User: The target is a DUF4177 domain-containing protein from Calidithermus.

Target sequence: MNYEYKAIQLPRDIEVNARNRDTAAADLLSRVLDAEARQGWEFYRIDTVNTVEPPGCFGALGGAQATYRPLNVVIFRKPRGEG

Starting minibinder: SIYRETAREVLRVLGLTLSDFTVEDAEELIREYREAREDGEPMFYLEANGKVIYFFFSPKGEVQISVDLPAVILKEKIFKKVIEALLELVKEAN

Expert: All structures and outcomes here are computed by a structure prediction model, so real binding may differ.

User: What does E41V do? The binder's E41, in a loop, forms a salt bridge with target R31 and lies near the like-charged target D27.

Expert: Predicted binding is weaker, so the starting design remains the reference. Valine only grazes those two residues, and binder D68 loses its hydrogen bond to the target's A7 backbone. The attraction to R31 probably outweighs any repulsion from D27.

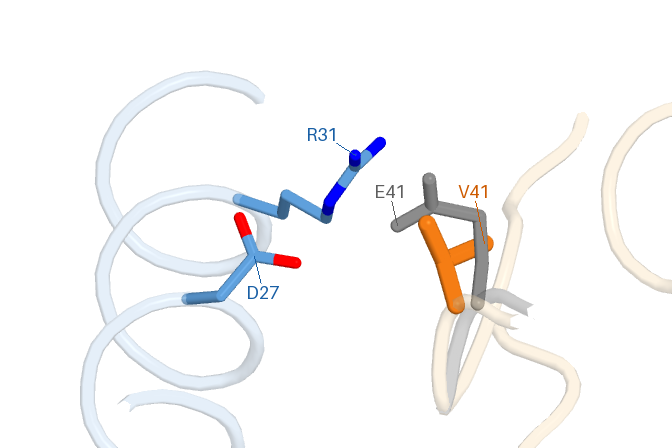
E41V beside target D27 and R31, with the old side chain in gray, the new one in orange and target residues in blue. Only one of the repeated predictions is pictured each time, with dashes for its possible hydrogen bonds; the description keeps to bonds found in a majority of the models.

User: What about V67L? This binder loop residue just brushes target A7 and I8.

Expert: The replacement is predicted to be harmless but brings no gain, and the reference stays. Leucine only skims target I8, while binder D68 loses its packing against target K6. The larger side chain seems to find nothing more to grip.

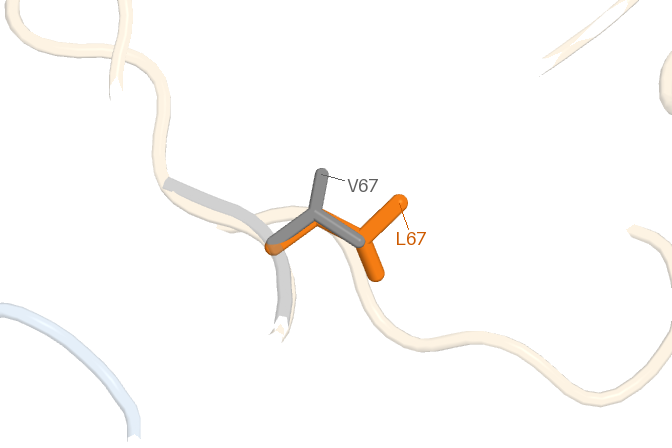
V67L, with no target residue close enough to be drawn.

User: Y45, on the binder's first strand, rests against target A35 and hydrogen-bonds to target R38. How does Y45E fare?

Expert: Predicted binding is about the same, so it is not adopted. Glutamate trades those contacts for a salt bridge with target R31. Binder P42 also settles against target I14, and binder L69 against target A7 and Q9. The gains and losses may simply cancel.

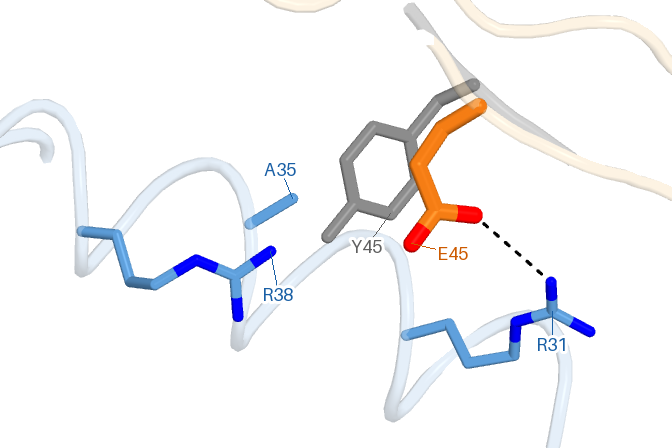
Y45E with target R31, A35 and R38.

User: And Y54K? On the binder's second strand, Y54 lies against target I8, V32, A35 and E36, and hydrogen-bonds to E36.

Expert: This is predicted to be very harmful and is dropped. The model cannot place the variant on the target with confidence, so there are no reliable new contacts to describe. Lysine could in principle pair with E36, but a flexible, charged chain is probably a poor substitute for a broad ring on this largely nonpolar patch.

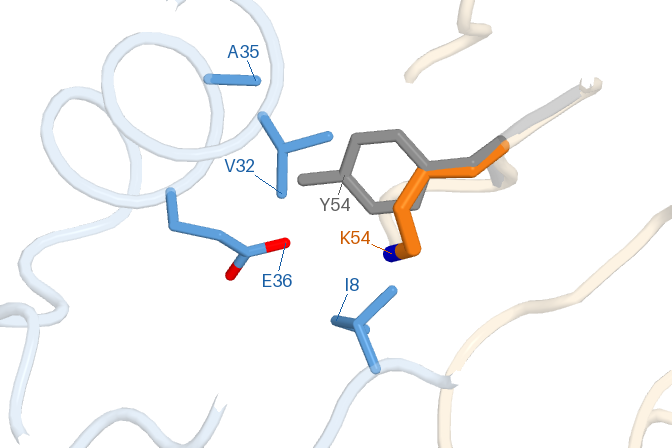
Y54K laid onto the earlier design's pose, with target I8, V32, A35 and E36.

User: Binder D68, in a loop, touches target K6 and hydrogen-bonds to the backbone of target A7. What happens with D68P?

Expert: Predicted binding weakens, and the reference is unchanged. How the variant sits on the target is uncertain. Proline lacks aspartate's hydrogen-bonding side chain and restricts the backbone, either of which could unsettle this loop.

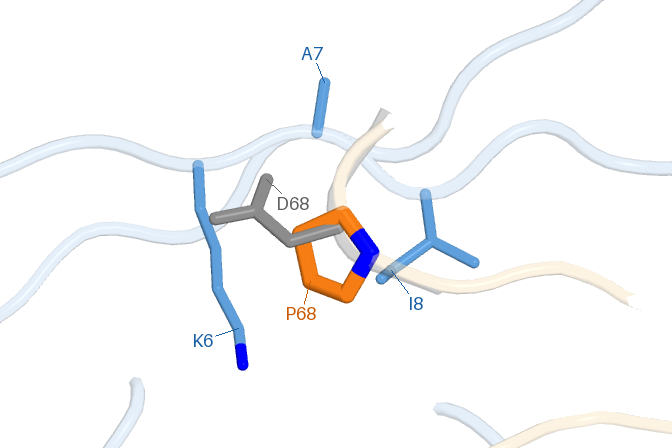
D68P with target K6, A7 and I8.

User: What about F56L? The binder's F56, on the second strand, nestles among target P11, L28 and V32.

Expert: Predicted binding is much weaker, so phenylalanine stays. No dependable binding arrangement emerges. Leucine is also hydrophobic, which suggests that this site needs the size and flat shape of the ring as well.

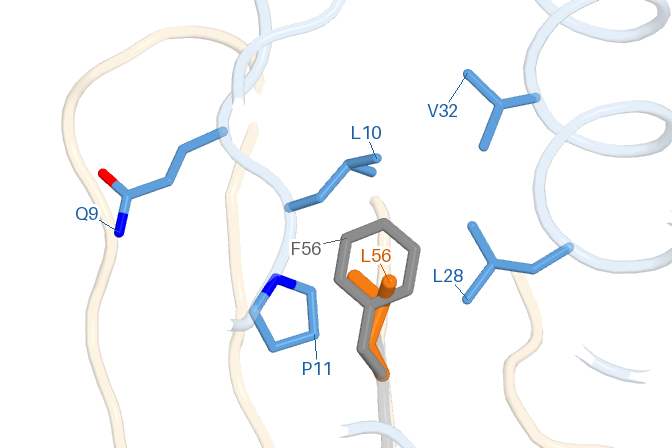
F56L with target Q9, L10, P11, L28 and V32.

User: R37, on the binder's second helix, forms a salt bridge with target E15. How does R37K compare?

Expert: It is predicted to be harmful and is set aside. Lysine still makes the salt bridge, so the contacts do not explain the drop. Arginine's longer reach and broader charged group may hold the pairing better.

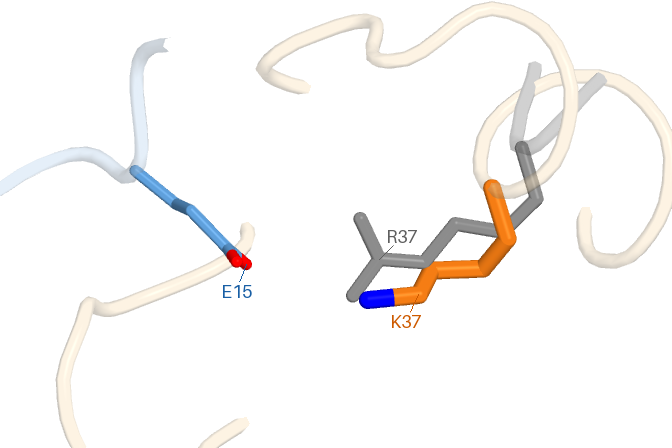
R37K with target E15.

User: What does P59R do? P59, on the binder's second strand, lies against target D13, I14 and E15.

Expert: Predicted binding is stronger, and this variant becomes the reference. Arginine gives up proline's packing and sits near target R12, a like charge, so the contacts offer no clear explanation. Possibly the strand benefits from a freer backbone, or a positive charge suits a target loop that also carries D13 and E15.

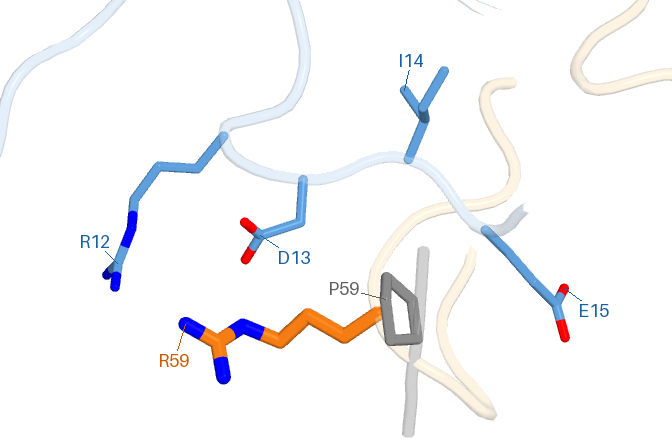
P59R with target R12, D13, I14 and E15.

User: In that reference, the backbone of binder loop residue L69 hydrogen-bonds to target A7 and Q9. What about L69M?

Expert: The replacement is predicted to be helpful, making P59R+L69M the reference. Methionine keeps the same backbone bonds, and binder Y54 gains a hydrogen bond to the backbone of target V32. The flexible, unbranched side chain may let the binder settle more closely, though the effect appears indirect.

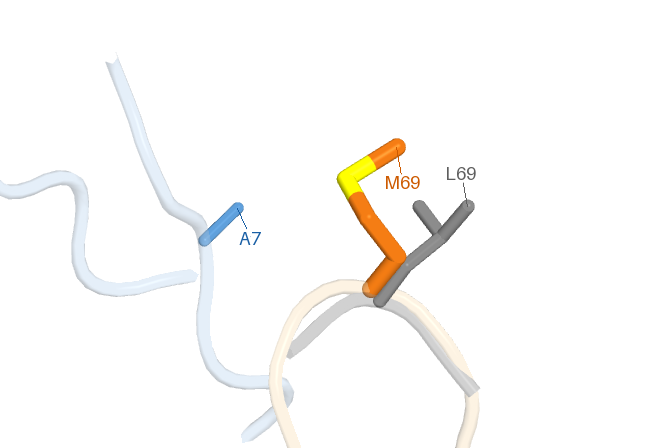
L69M with target A7.

User: How does E41D fare? Binder E41 still pairs with target R31, close to target D27.

Expert: It makes no real difference to predicted binding, so E41 is retained. Aspartate keeps the salt bridge, lies against R31 and remains near D27. Binder P42 gains contact with D27, while binder M43 loses a backbone hydrogen bond to R31. Taken with E41V, this suggests that negative charge matters more here than length.

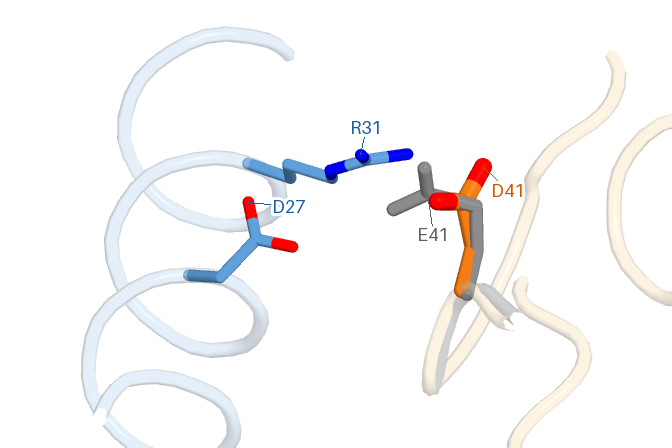
E41D with target D27 and R31.

User: And M69T? Binder M69 holds target A7 and Q9 through its backbone.

Expert: Predicted binding falls sharply, and methionine stays. Threonine preserves the bond to A7 but loses the one to Q9. Unlike leucine and methionine, it is short, polar and branched right beside the backbone, which may shift the loop. A side chain can evidently matter even where the backbone makes the contacts.

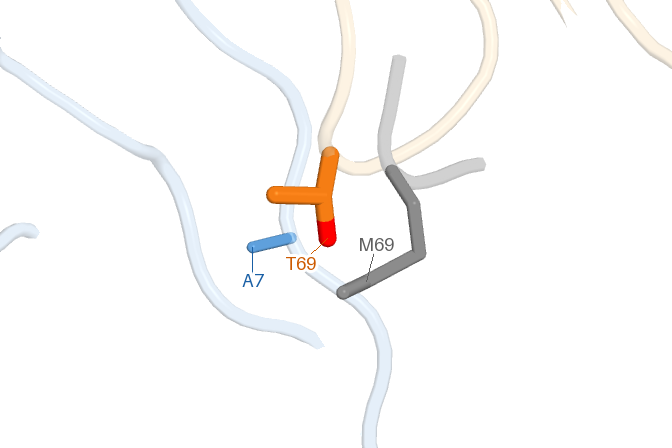
M69T with target A7.

User: What about E38S? Binder E38, on the second helix, has no lasting contact with the target.

Expert: This one is predicted to be harmless, with no benefit, and the reference stands. Serine makes no lasting contact either, so the position probably contributes little to the interface.

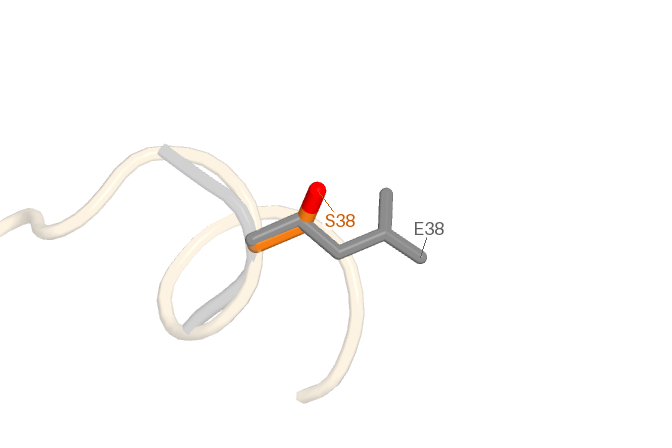
E38S, with no target residue near enough to be shown.

User: In the current reference, S58 on the binder's second strand only grazes target P11, D13, I14 and E15. What does S58M do?

Expert: Predicted binding strengthens, and the reference is now S58M+P59R+L69M. Methionine rests against target P11, and binder R59 gains a backbone hydrogen bond to target D13, although binder Y54 loses its bond to the target's V32 backbone. The longer, nonpolar side chain probably covers a surface on the proline ring that serine could hardly reach.

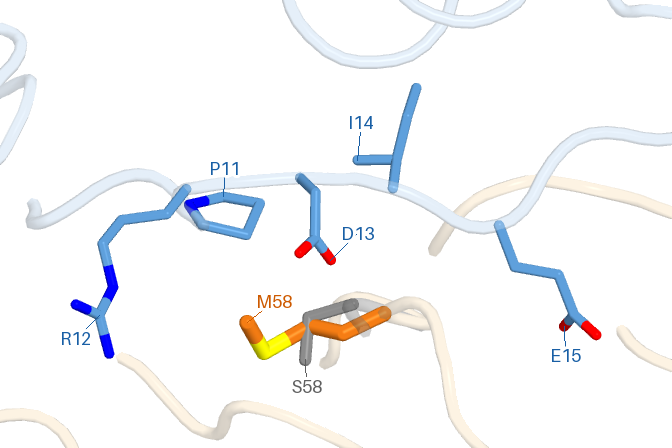
S58M with target P11, R12, D13, I14 and E15.

User: How about F56Y? Binder F56 still sits among target P11, L28 and V32.

Expert: It is predicted to be very harmful and is not kept. Tyrosine touches P11 and L28 but loses V32, and binder Q64 and S66 both lose their hydrogen bonds to the target's Q9 backbone. Binder D68 swaps its packing against target K6 for a salt bridge, and binder M69 gains contact with target A7, apparently without making up the loss. The added hydroxyl likely crowds a nonpolar site and displaces the neighboring strand. Together with F56L, this points to a close fit for phenylalanine.

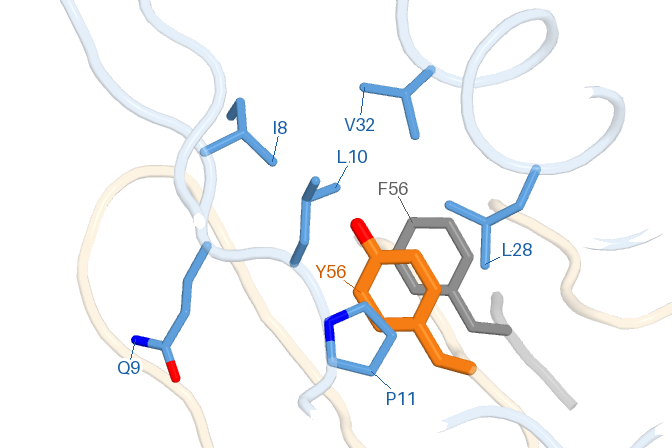
F56Y with target I8, Q9, L10, P11, L28 and V32.

User: What happens with D68I? Binder D68 still contacts target K6 and hydrogen-bonds to the target's A7 backbone.

Expert: Predicted binding is far weaker, so the reference holds. The model finds no convincing placement for this variant. Isoleucine, like proline, removes both the negative charge near K6 and the side chain's hydrogen bonding, so this spot probably calls for a small polar or acidic group.

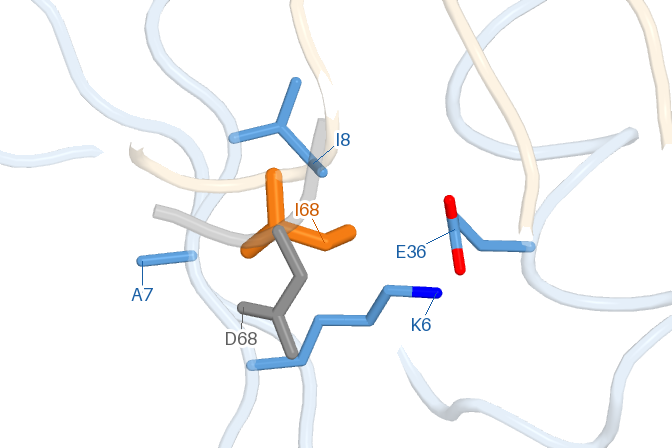
D68I laid onto the earlier design's pose, with target K6, A7, I8 and E36.

User: F57, on the binder's second strand, makes a backbone-to-backbone hydrogen bond with target E15. What about F57R?

Expert: The replacement is predicted to be strongly harmful, and F57 stays. The backbone bond survives, but binder R37 loses its salt bridge with E15, and binder P42 comes away from target A24. The ring may support this part of the binder, or the new arginine may repel R37 and disturb its pairing.

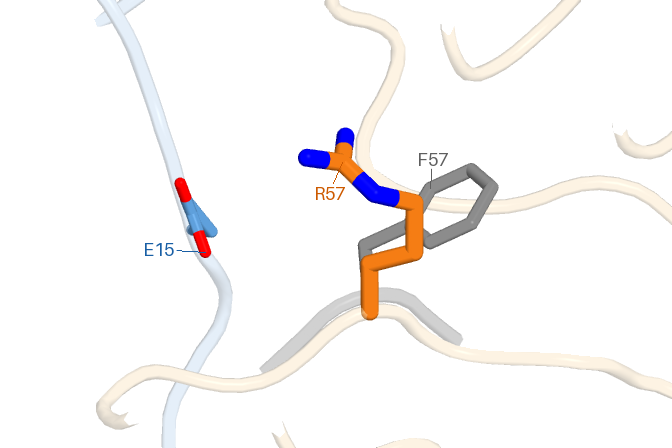
F57R with target E15.

User: And P42Y? This binder loop proline rests against target A24.

Expert: Predicted binding is much weaker, so the variant is discarded. Tyrosine lies against target I14, N20, A24, D27 and L28, with hydrogen bonds to D27 and to the backbones of A24 and L28. Binder G40 also gains a backbone hydrogen bond to target N17. These added contacts do not account for the outcome. The ring may be too bulky for the space, or the loop may depend on proline's rigidity.

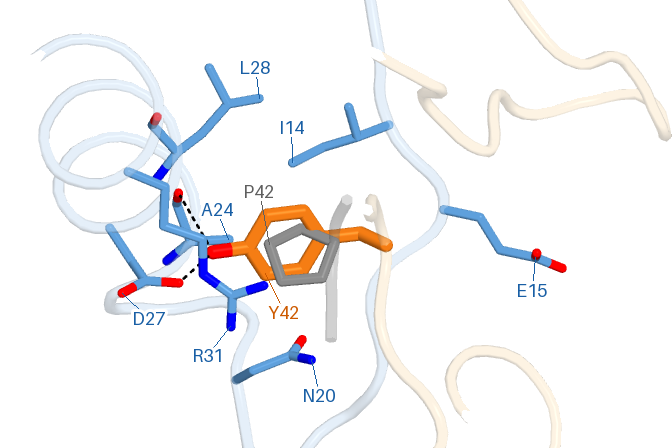
P42Y with target I14, E15, N20, A24, D27, L28 and R31.

User: Which design is best overall?

Expert: It is S58M+P59R+L69M, with predicted binding far stronger than at the start and a confidently modelled interface.

Final sequence: SIYRETAREVLRVLGLTLSDFTVEDAEELIREYREAREDGEPMFYLEANGKVIYFFFMRKGEVQISVDMPAVILKEKIFKKVIEALLELVKEAN

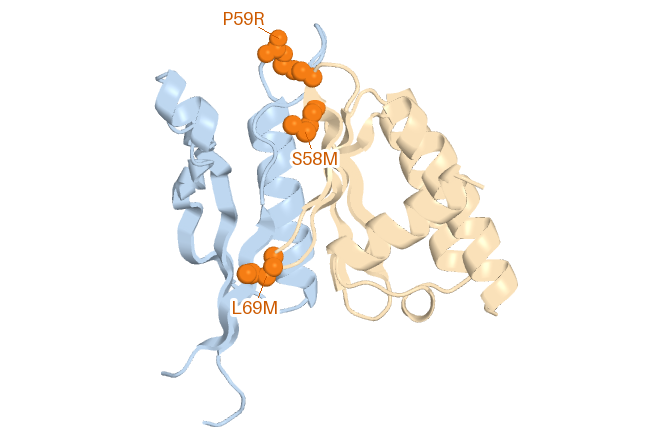
The whole final complex, with the target in pale blue, the binder in pale orange and the side chains that differ from the start as orange spheres.

User: What does this target want from a binder?

Expert: The predictions favor an aromatic center on the binder's second strand: Y54 against target I8, V32, A35 and E36, and F56 among target P11, L28 and V32. A long nonpolar side chain at binder position 58 extends that cover over P11.

Hydrogen bonds flank this center. Binder Q64, S66, D68 and the backbone of M69 engage target A7 and Q9, while the backbones of binder F57 and R59 engage target E15 and D13. The predictions prefer aspartate at 68, methionine at 69, phenylalanine at 57 and arginine over proline at 59. Around the rim, they favor arginine at binder position 37 facing target E15, and either acidic residue at 41 facing target R31. Binder positions 38, 45 and 67 tolerate the replacements tried.

The predictions argue against lysine at binder position 54, shrinking F56 or adding a hydroxyl to it, and making 41 or 68 nonpolar. They also disfavor lysine at 37, arginine at 57, threonine at 69 and a bulky ring in place of P42, even when that ring touches more of the target.